Designing a nanobody against excinuclease ABC subunit C

An arginine projects from one strand of this binding site, offering a positive charge near a stretch of threonine, isoleucine, valine and tyrosine. The target is excinuclease ABC subunit C from Bacteroidota, possibly a single domain of it, and the binder is a 120-residue nanobody.

Target sequence: MPFYVYILRSPSLDRYYIGHTGDDLSQRLRKHNSNHKGFTGKVDDWTIVYTKMYPTKTAAYQAERQIKAWKSRKMIEQLIAGNKEI

Starting binder: EVQLVESGGGLVQPGGSLTLSCAASGFTGVAYLDAWYRQAPGKKRELVAGILREGVTYYDDSVKGRFTISRDNAKNSVYLQMNSLRAEDTAVYYCARPSRSPGNPGELVWGQGTLVTVSS

Predicted complex (target, then binder):
């Protein structure tokens, strides 16, 4: 069963969210758009704009940590645009 | 300039079938994903189906087993085969693809939509 790192975009918040999952991506997106807890639950316009597939949960989690560790919107945008690899 | 154009919508009876098409132009590189969304009257635009660069597909539970997303890279086109249609499938259907443009990375590019009406 594949695992994913993913990036969501909210135009209304002008923000990105980074996560990983082994679940179905449709179900994961629905949770983000209907979850009122925390930051992602405040809006319902999240869309998936980047994914990368991994064979293990640990690898997907490490990719999530790597992206979050950049603490850089510019680097996230370069990844989404295909100008940076992980 | 990037563009997505949907076609294939129409009026169909319950239980019927339609095939939607989405022609993409102006994109560079391989899209990380292509998706179909729909918006019924009075409702928010919701994900219907997606297909990843790796070919993995995912579906909203309400359409699993009835809808099939597919992609033809040679034609730069994405399709949604809709079978066993129900009244609740009535909506404007949009295809979407993330932009890879440096000017607006991460934003979805949307088509104008194609209307599907399921009615007796």
């Amino acid at each position: 069963m594949p695992f994913y790192v993913y990036i969501l975009r909210s135009p209304s918040l002008d923000r990105y969210y980074i996560g990983h999952t082994g679940d179905d991506l449709s179900q994961r997106l629905r949770k983000h758009n209907s979850n009122h807890k925390g930051f992602t639950g405040k809006v319902d316009d999240w869309t998936i704009v980047y994914t990368k597939m991994y064979p293990t949960k640990t690898a997907a989690y490490q990719a999530e940590r790597q992206i979050k560790a950049w603490k850089s919107r510019k680097m996230i945008e370069q990844l989404i645009a295909g100008n940076k690899e992980i | 300039e990037v563009q997505l154009v949907e076609s294939g919508g129409g009026l169909v009876q319950p239980g019927g079938s339609l095939t939607l098409s989405c022609a993409a132009s102006g994109f560079t590189g391989v899209a990380y994903l292509d998706a179909w969304y729909r918006q019924a009257p009075g409702k928010k635009r919701e994900l219907v189906a997606g297909i990843l660069r790796e070919g993995v597909t995912y579906y909203d539970d309400s359409v699993k087993g009835r809808f099939t997303i597919s992609r033809d890279n040679a034609k730069n086109s994405v399709y949604l085969q809709m079978n066993s249609l129900r009244a609740e499938d009535t909506a404007v259907y949009y295809c979407a693809r993330p932009s890879r443009s440096p000017g607006n990375p991460g934003e979805l590019v949307w088509g104008q939509g194609t209307l599907v009406t399921v009615s007796s």

Every structure and every change in binding described here is computed, not measured. Residues are numbered sequentially along each chain, without an antibody numbering scheme.

The arginine is target R9, which starts in a salt bridge with binder E107. Binder Y32, L33, Y37, L52, P98 and L108 lie along the target strand from T47 to T51, while the binder's framework residues K44 and D60 pair with target D44 and R30. Each trial edits the best design so far, called the reference.

1. Is the P98I variant predicted to bind the target more tightly than the reference?

Result: No; predicted binding is much weaker. Binder P98, in CDR3, rests against target V49, but with isoleucine there the binder cannot be placed reliably. Proline may hold the loop in a shape that a branched side chain disturbs, although there are no new contacts to check this against. Proline stays.

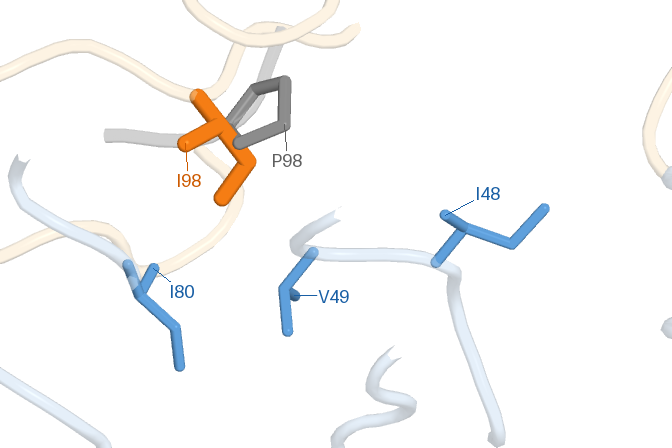
P98I beside target I48, V49 and I80, with the old side chain in gray, the new one in orange and target residues in blue. In every panel, a dashed line is a polar contact in that particular model; only those that persist from model to model count as bonds in the text.

2. How is predicted binding affected by E54M?

Result: Negatively. Binder E54, in CDR2, lies against target M53, whereas methionine finds no lasting partner. Binder V56 takes up the contact with M53 and new hydrogen bonds form elsewhere, but binder L52 leaves target Y4 and L25, and binder Y58 leaves target S26. A hydrophobic side chain evidently need not settle on a nearby hydrophobic partner. The edit is dropped.

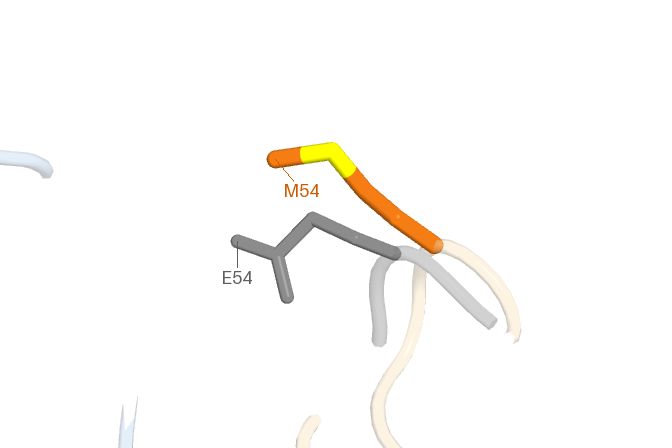
E54M, with the old binder laid onto the new pose and no target residue close enough to draw.

3. Is modelled binding worse or better with L52F?

Result: Worse. Binder L52, in CDR2, fits among target Y4, L25 and T51, and phenylalanine keeps only Y4 and T51. Binder L47 and E54 also lose contacts, despite gains that include a salt bridge from binder E46 to target R30. The flat ring probably fits this patch less well than leucine, which is retained.

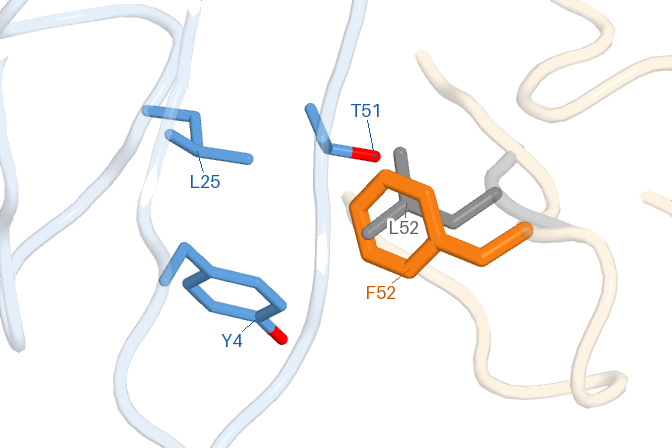
L52F with target Y4, L25 and T51.

4. Could you tell me whether P102H improves the binder's predicted affinity?

Result: No, predicted affinity is about steady. Neither proline nor histidine at this CDR3 position stays in contact with the target, which may explain the tolerance. Binder K64 gains a salt bridge to target D24 and binder P105 reaches target A81, without clear benefit. The reference is unchanged.

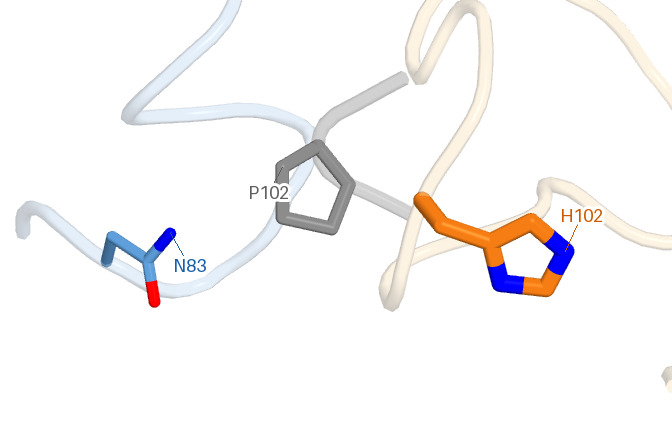
P102H with target N83.

5. What happens to binding when the binder carries P105L?

Result: Binding is predicted to improve. Binder P105, in CDR3, touches target E77 and makes a backbone hydrogen bond to target Y16. Leucine keeps the first contact and loses the second. Elsewhere, binder R53 gains a salt bridge to target E85, binder Y37 bonds to the backbone of target I48, and binder V56 replaces E54 against target M53, while binder L52 leaves target Y4 and L25. Several of these shifts also accompany the unfavorable E54M, so the benefit more plausibly comes from the new salt bridge or a less constrained loop. P105L is carried forward.

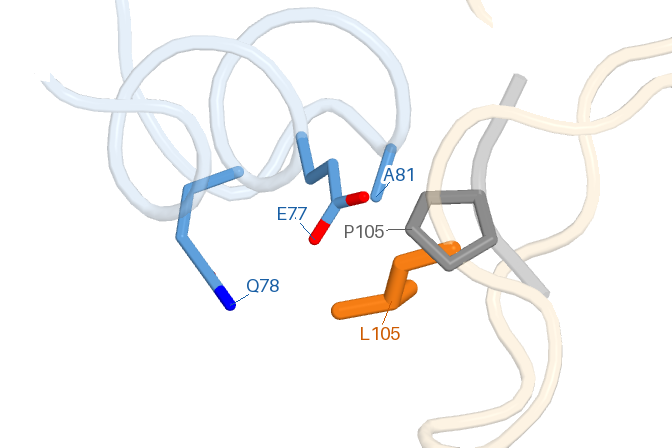
P105L with target E77, Q78 and A81.

6. Is it correct to say that the E107R variant outperforms the reference in predicted binding?

Result: Incorrect; it is predicted to underperform by a wide margin. Binder E107, in CDR3, forms a salt bridge with target R9. Arginine still touches R9 but puts two positive charges together. Exchanging attraction for repulsion is the likely cost, and a new contact between binder L105 and target A81 does not repay it. Glutamate stays.

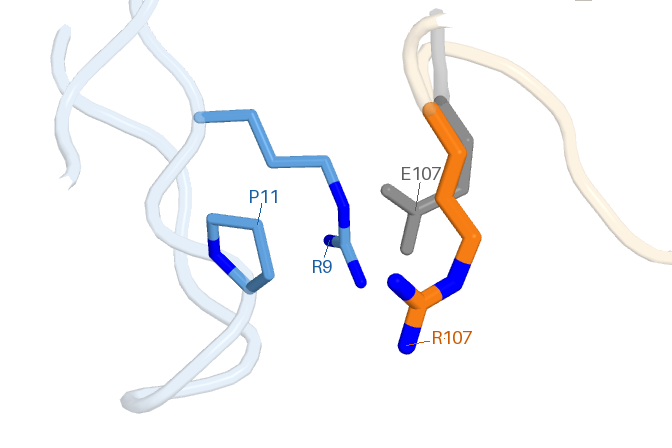
E107R with target R9 and P11.

7. Is the G106N variant expected to bind more tightly than the reference?

Result: No; expected binding is far weaker. Binder G106, in CDR3, only grazes target R9, Y16, V49, E77 and I80. With asparagine the binder adopts a different pose, in which this residue meets target L25 and T51 and hydrogen-bonds to target Y4 and T51. The move suggests that the original arrangement cannot accommodate it. The edit is discarded.

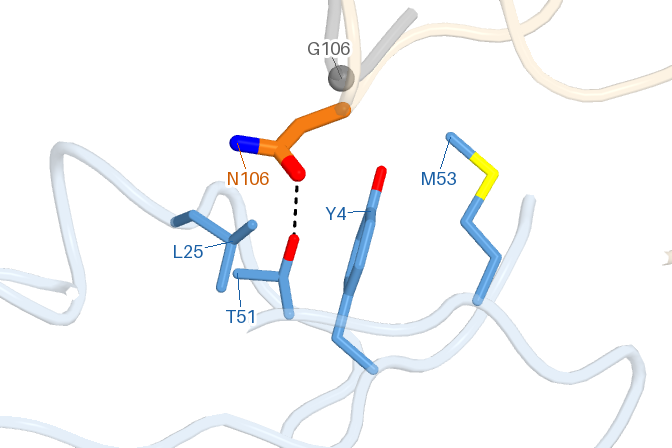
G106N with target Y4, L25, T51 and M53, the old binder laid onto the new pose.

8. How is computed binding affected by S99L?

Result: Negatively. Binder S99, in CDR3, makes only glancing contact with target A81. Leucine has no stable partner, and the binder sits differently on the target. Direct contacts explain little here, though a small polar residue may help the loop keep its shape. Serine is kept.

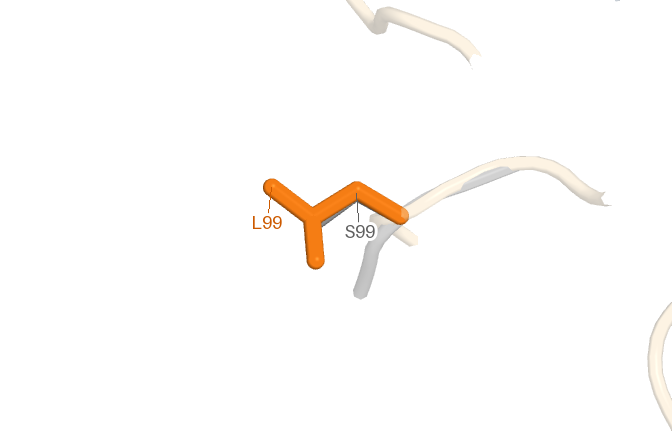
S99L, with the old binder laid onto the new pose and no target residue near enough to show.

9. Is predicted binding worse or better with Y32A?

Result: Better. In the reference, binder Y32 in CDR1 lies against target Y50 and hydrogen-bonds to it. Alanine gives up both interactions and merely brushes target I80 and G82. Nothing is gained elsewhere, so the contacts do not explain the improvement; perhaps the large ring crowds this part of the site. Y32A joins P105L in the reference.

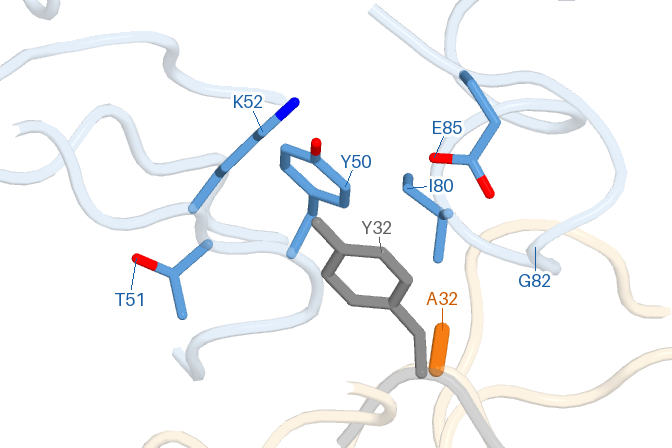
Y32A with target residues including Y50, I80 and G82.

10. Could you say whether E107R improves predicted affinity in this updated reference?

Result: No, predicted affinity drops. Binder E107 again loses its salt bridge, and the arginine replacing it sits against the like-charged target R9. The penalty is smaller than in trial 6, but its appearance in both backgrounds supports a preference for negative charge here. The reference stands.

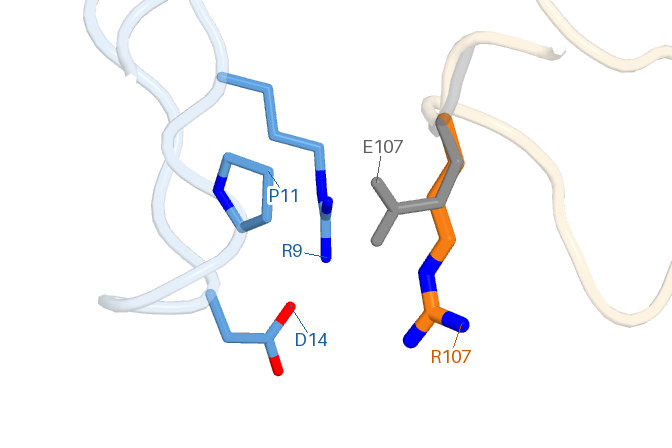
E107R with target R9, P11 and D14.

11. What happens to binding when the binder carries Y59Q?

Result: Binding is expected to deteriorate. Binder Y59, in CDR2, lightly touches target D24 and S26, and glutamine skims only D24. The neighboring binder Y58 loses its contact with target T51, while binder L52 gains one with target K52. The tyrosine may therefore act indirectly, by positioning its neighbors. It is retained.

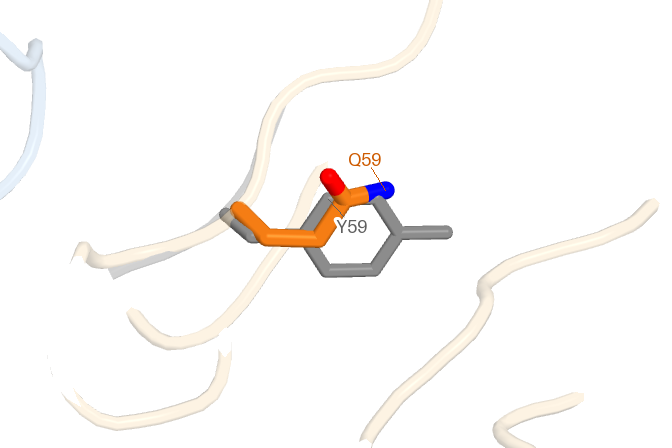
Y59Q, with no target residue close enough to be drawn.

12. Is it correct to say that the Y58F variant outperforms the reference in modelled binding?

Result: Correct; in the model it outperforms the reference. Binder Y58, in CDR2, sits against target L25 and T51, and phenylalanine does the same, so the contacts alone give no reason. The tyrosine hydroxyl makes no hydrogen bond to the target in the reference, and removing it may spare the cost of partly burying an unpaired polar group. Y58F is carried forward.

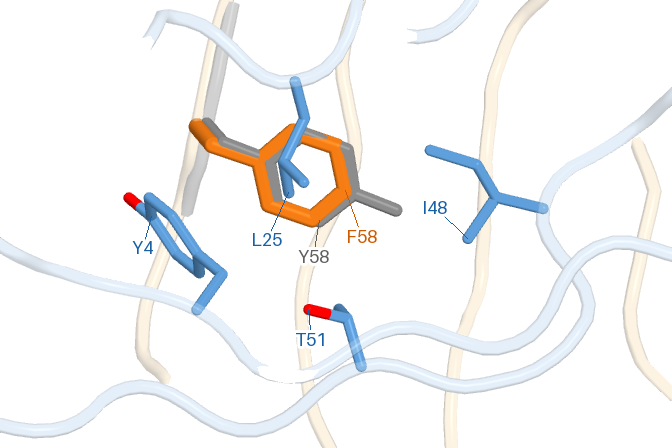
Y58F with target Y4, L25, I48 and T51.

13. Is the L33W variant predicted to bind more tightly than the reference?

Result: No; predicted binding is much weaker. Binder L33, in CDR1, nestles against target I48 and V49 in the middle of the strand. With tryptophan, no dependable arrangement of the complex emerges. The double ring may be too bulky for the space, so leucine stays.

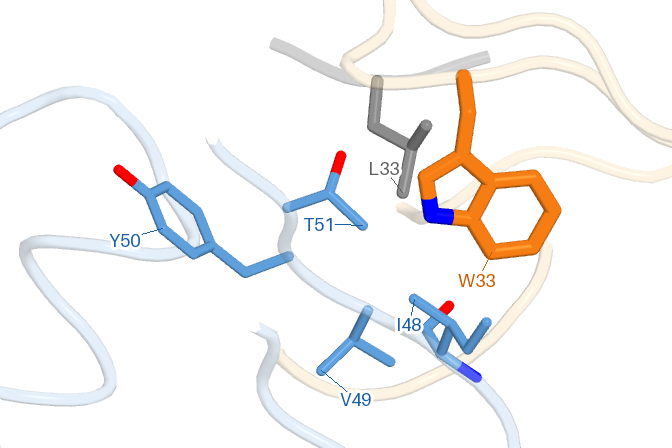
L33W with target I48, V49, Y50 and T51.

14. How is predicted binding affected by G106A?

Result: Very negatively. Where binder G106 only skims the surface, alanine presses on target I80. Binder R100 gains contact with target A81, but binder E107 no longer lies closely against target R9. So large a penalty for one methyl group suggests that the loop needs glycine's close approach or its unusual backbone freedom. The edit is dropped.

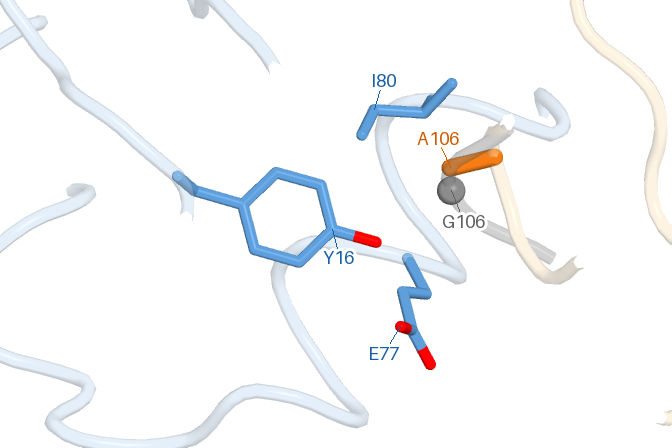
G106A with target Y16, E77 and I80.

15. Is computed binding worse or better with L33Y?

Result: Worse. Tyrosine keeps the contacts of binder L33 with target I48 and V49 and adds a hydrogen bond to the I48 backbone. However, packing is lost between binder D61 and target D24, and between binder E107 and target R9. Accommodating the ring may loosen other parts of the interface. Leucine is kept.

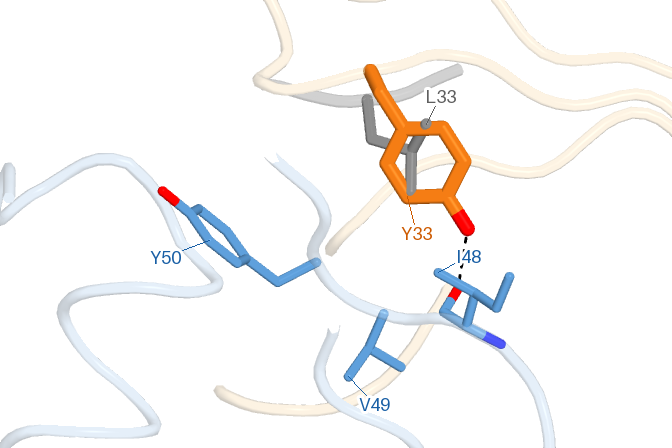
L33Y with target I48, V49 and Y50.

16. Would you tell me whether G106W improves predicted affinity?

Result: No, predicted affinity drops. Unlike glycine, tryptophan packs against target E77, I80 and A81, with hydrogen bonds to target Y16 and the E77 backbone. Despite further gains nearby, binder Y37 loses its hold on target T47 and I48, and binder R53 loses its salt bridge to target E85. Tryptophan costs less than alanine or asparagine, so size alone cannot be the explanation. Its added contacts may partly offset the loss of a loop shape that depends on glycine. The reference stands.

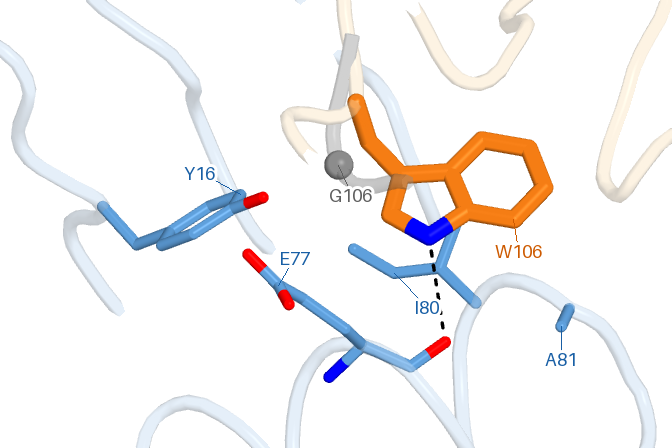
G106W with target Y16, E77, I80 and A81.

17. What happens to binding when the binder carries L33F?

Result: Binding is predicted to deteriorate sharply. Phenylalanine touches target I48 and V49, as leucine does, and also reaches target Y50, but binder L108 comes away from target T47. All three aromatic replacements fare poorly, suggesting that rings fit badly here, with tyrosine's hydrogen bond perhaps softening its penalty. The edit is discarded.

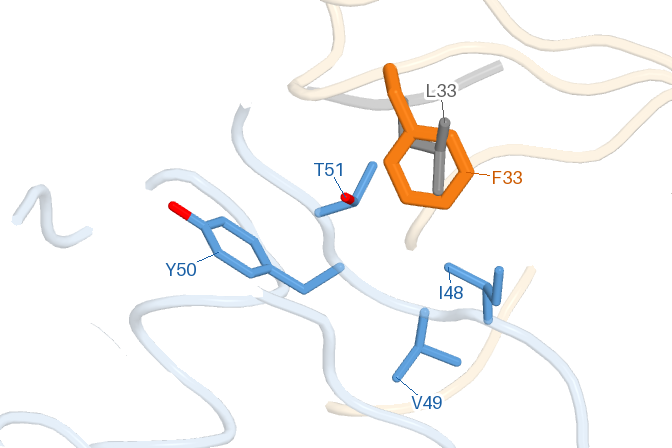
L33F with target I48, V49, Y50 and T51.

The best design overall carries Y32A, Y58F and P105L. It is predicted to bind far better than the starting binder, and its interface is modelled with confidence.

Final binder: EVQLVESGGGLVQPGGSLTLSCAASGFTGVAALDAWYRQAPGKKRELVAGILREGVTFYDDSVKGRFTISRDNAKNSVYLQMNSLRAEDTAVYYCARPSRSPGNLGELVWGQGTLVTVSS

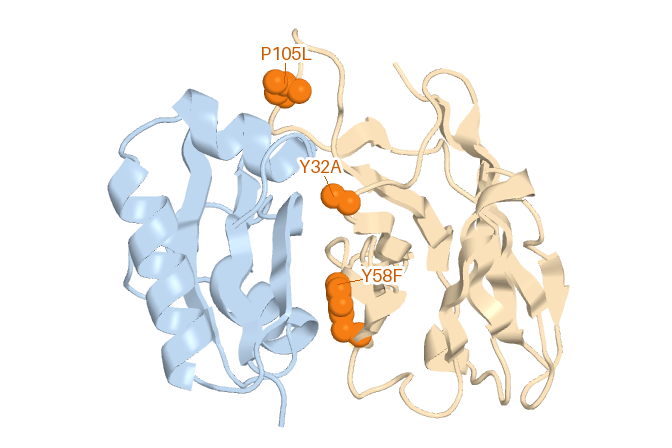
The whole final complex, with the target in pale blue, the binder in pale orange and the side chains that differ from the start as orange spheres.

The predictions favor a binder that covers the target strand from T47 to M53 with well-fitted, mostly hydrophobic side chains. On the binder, that means leucine at 33 and 52 and phenylalanine at 58, supported by Y37, V56, L108 and W110. They also favor glutamate at binder 107, opposite target R9. Other modelled salt bridges join binder K44 to target D44, binder E46 and D60 to target R30, and binder R53 to target E85, though no edit tests them directly.

Around this core, the predictions prefer a binder with a small alanine at 32, tyrosine at 59, and a CDR3 containing P98, S99, L105 and G106. They disfavor aromatic rings at binder 33, phenylalanine at 52, methionine at 54, positive charge at 107 and every replacement tried for G106, even those that add contacts.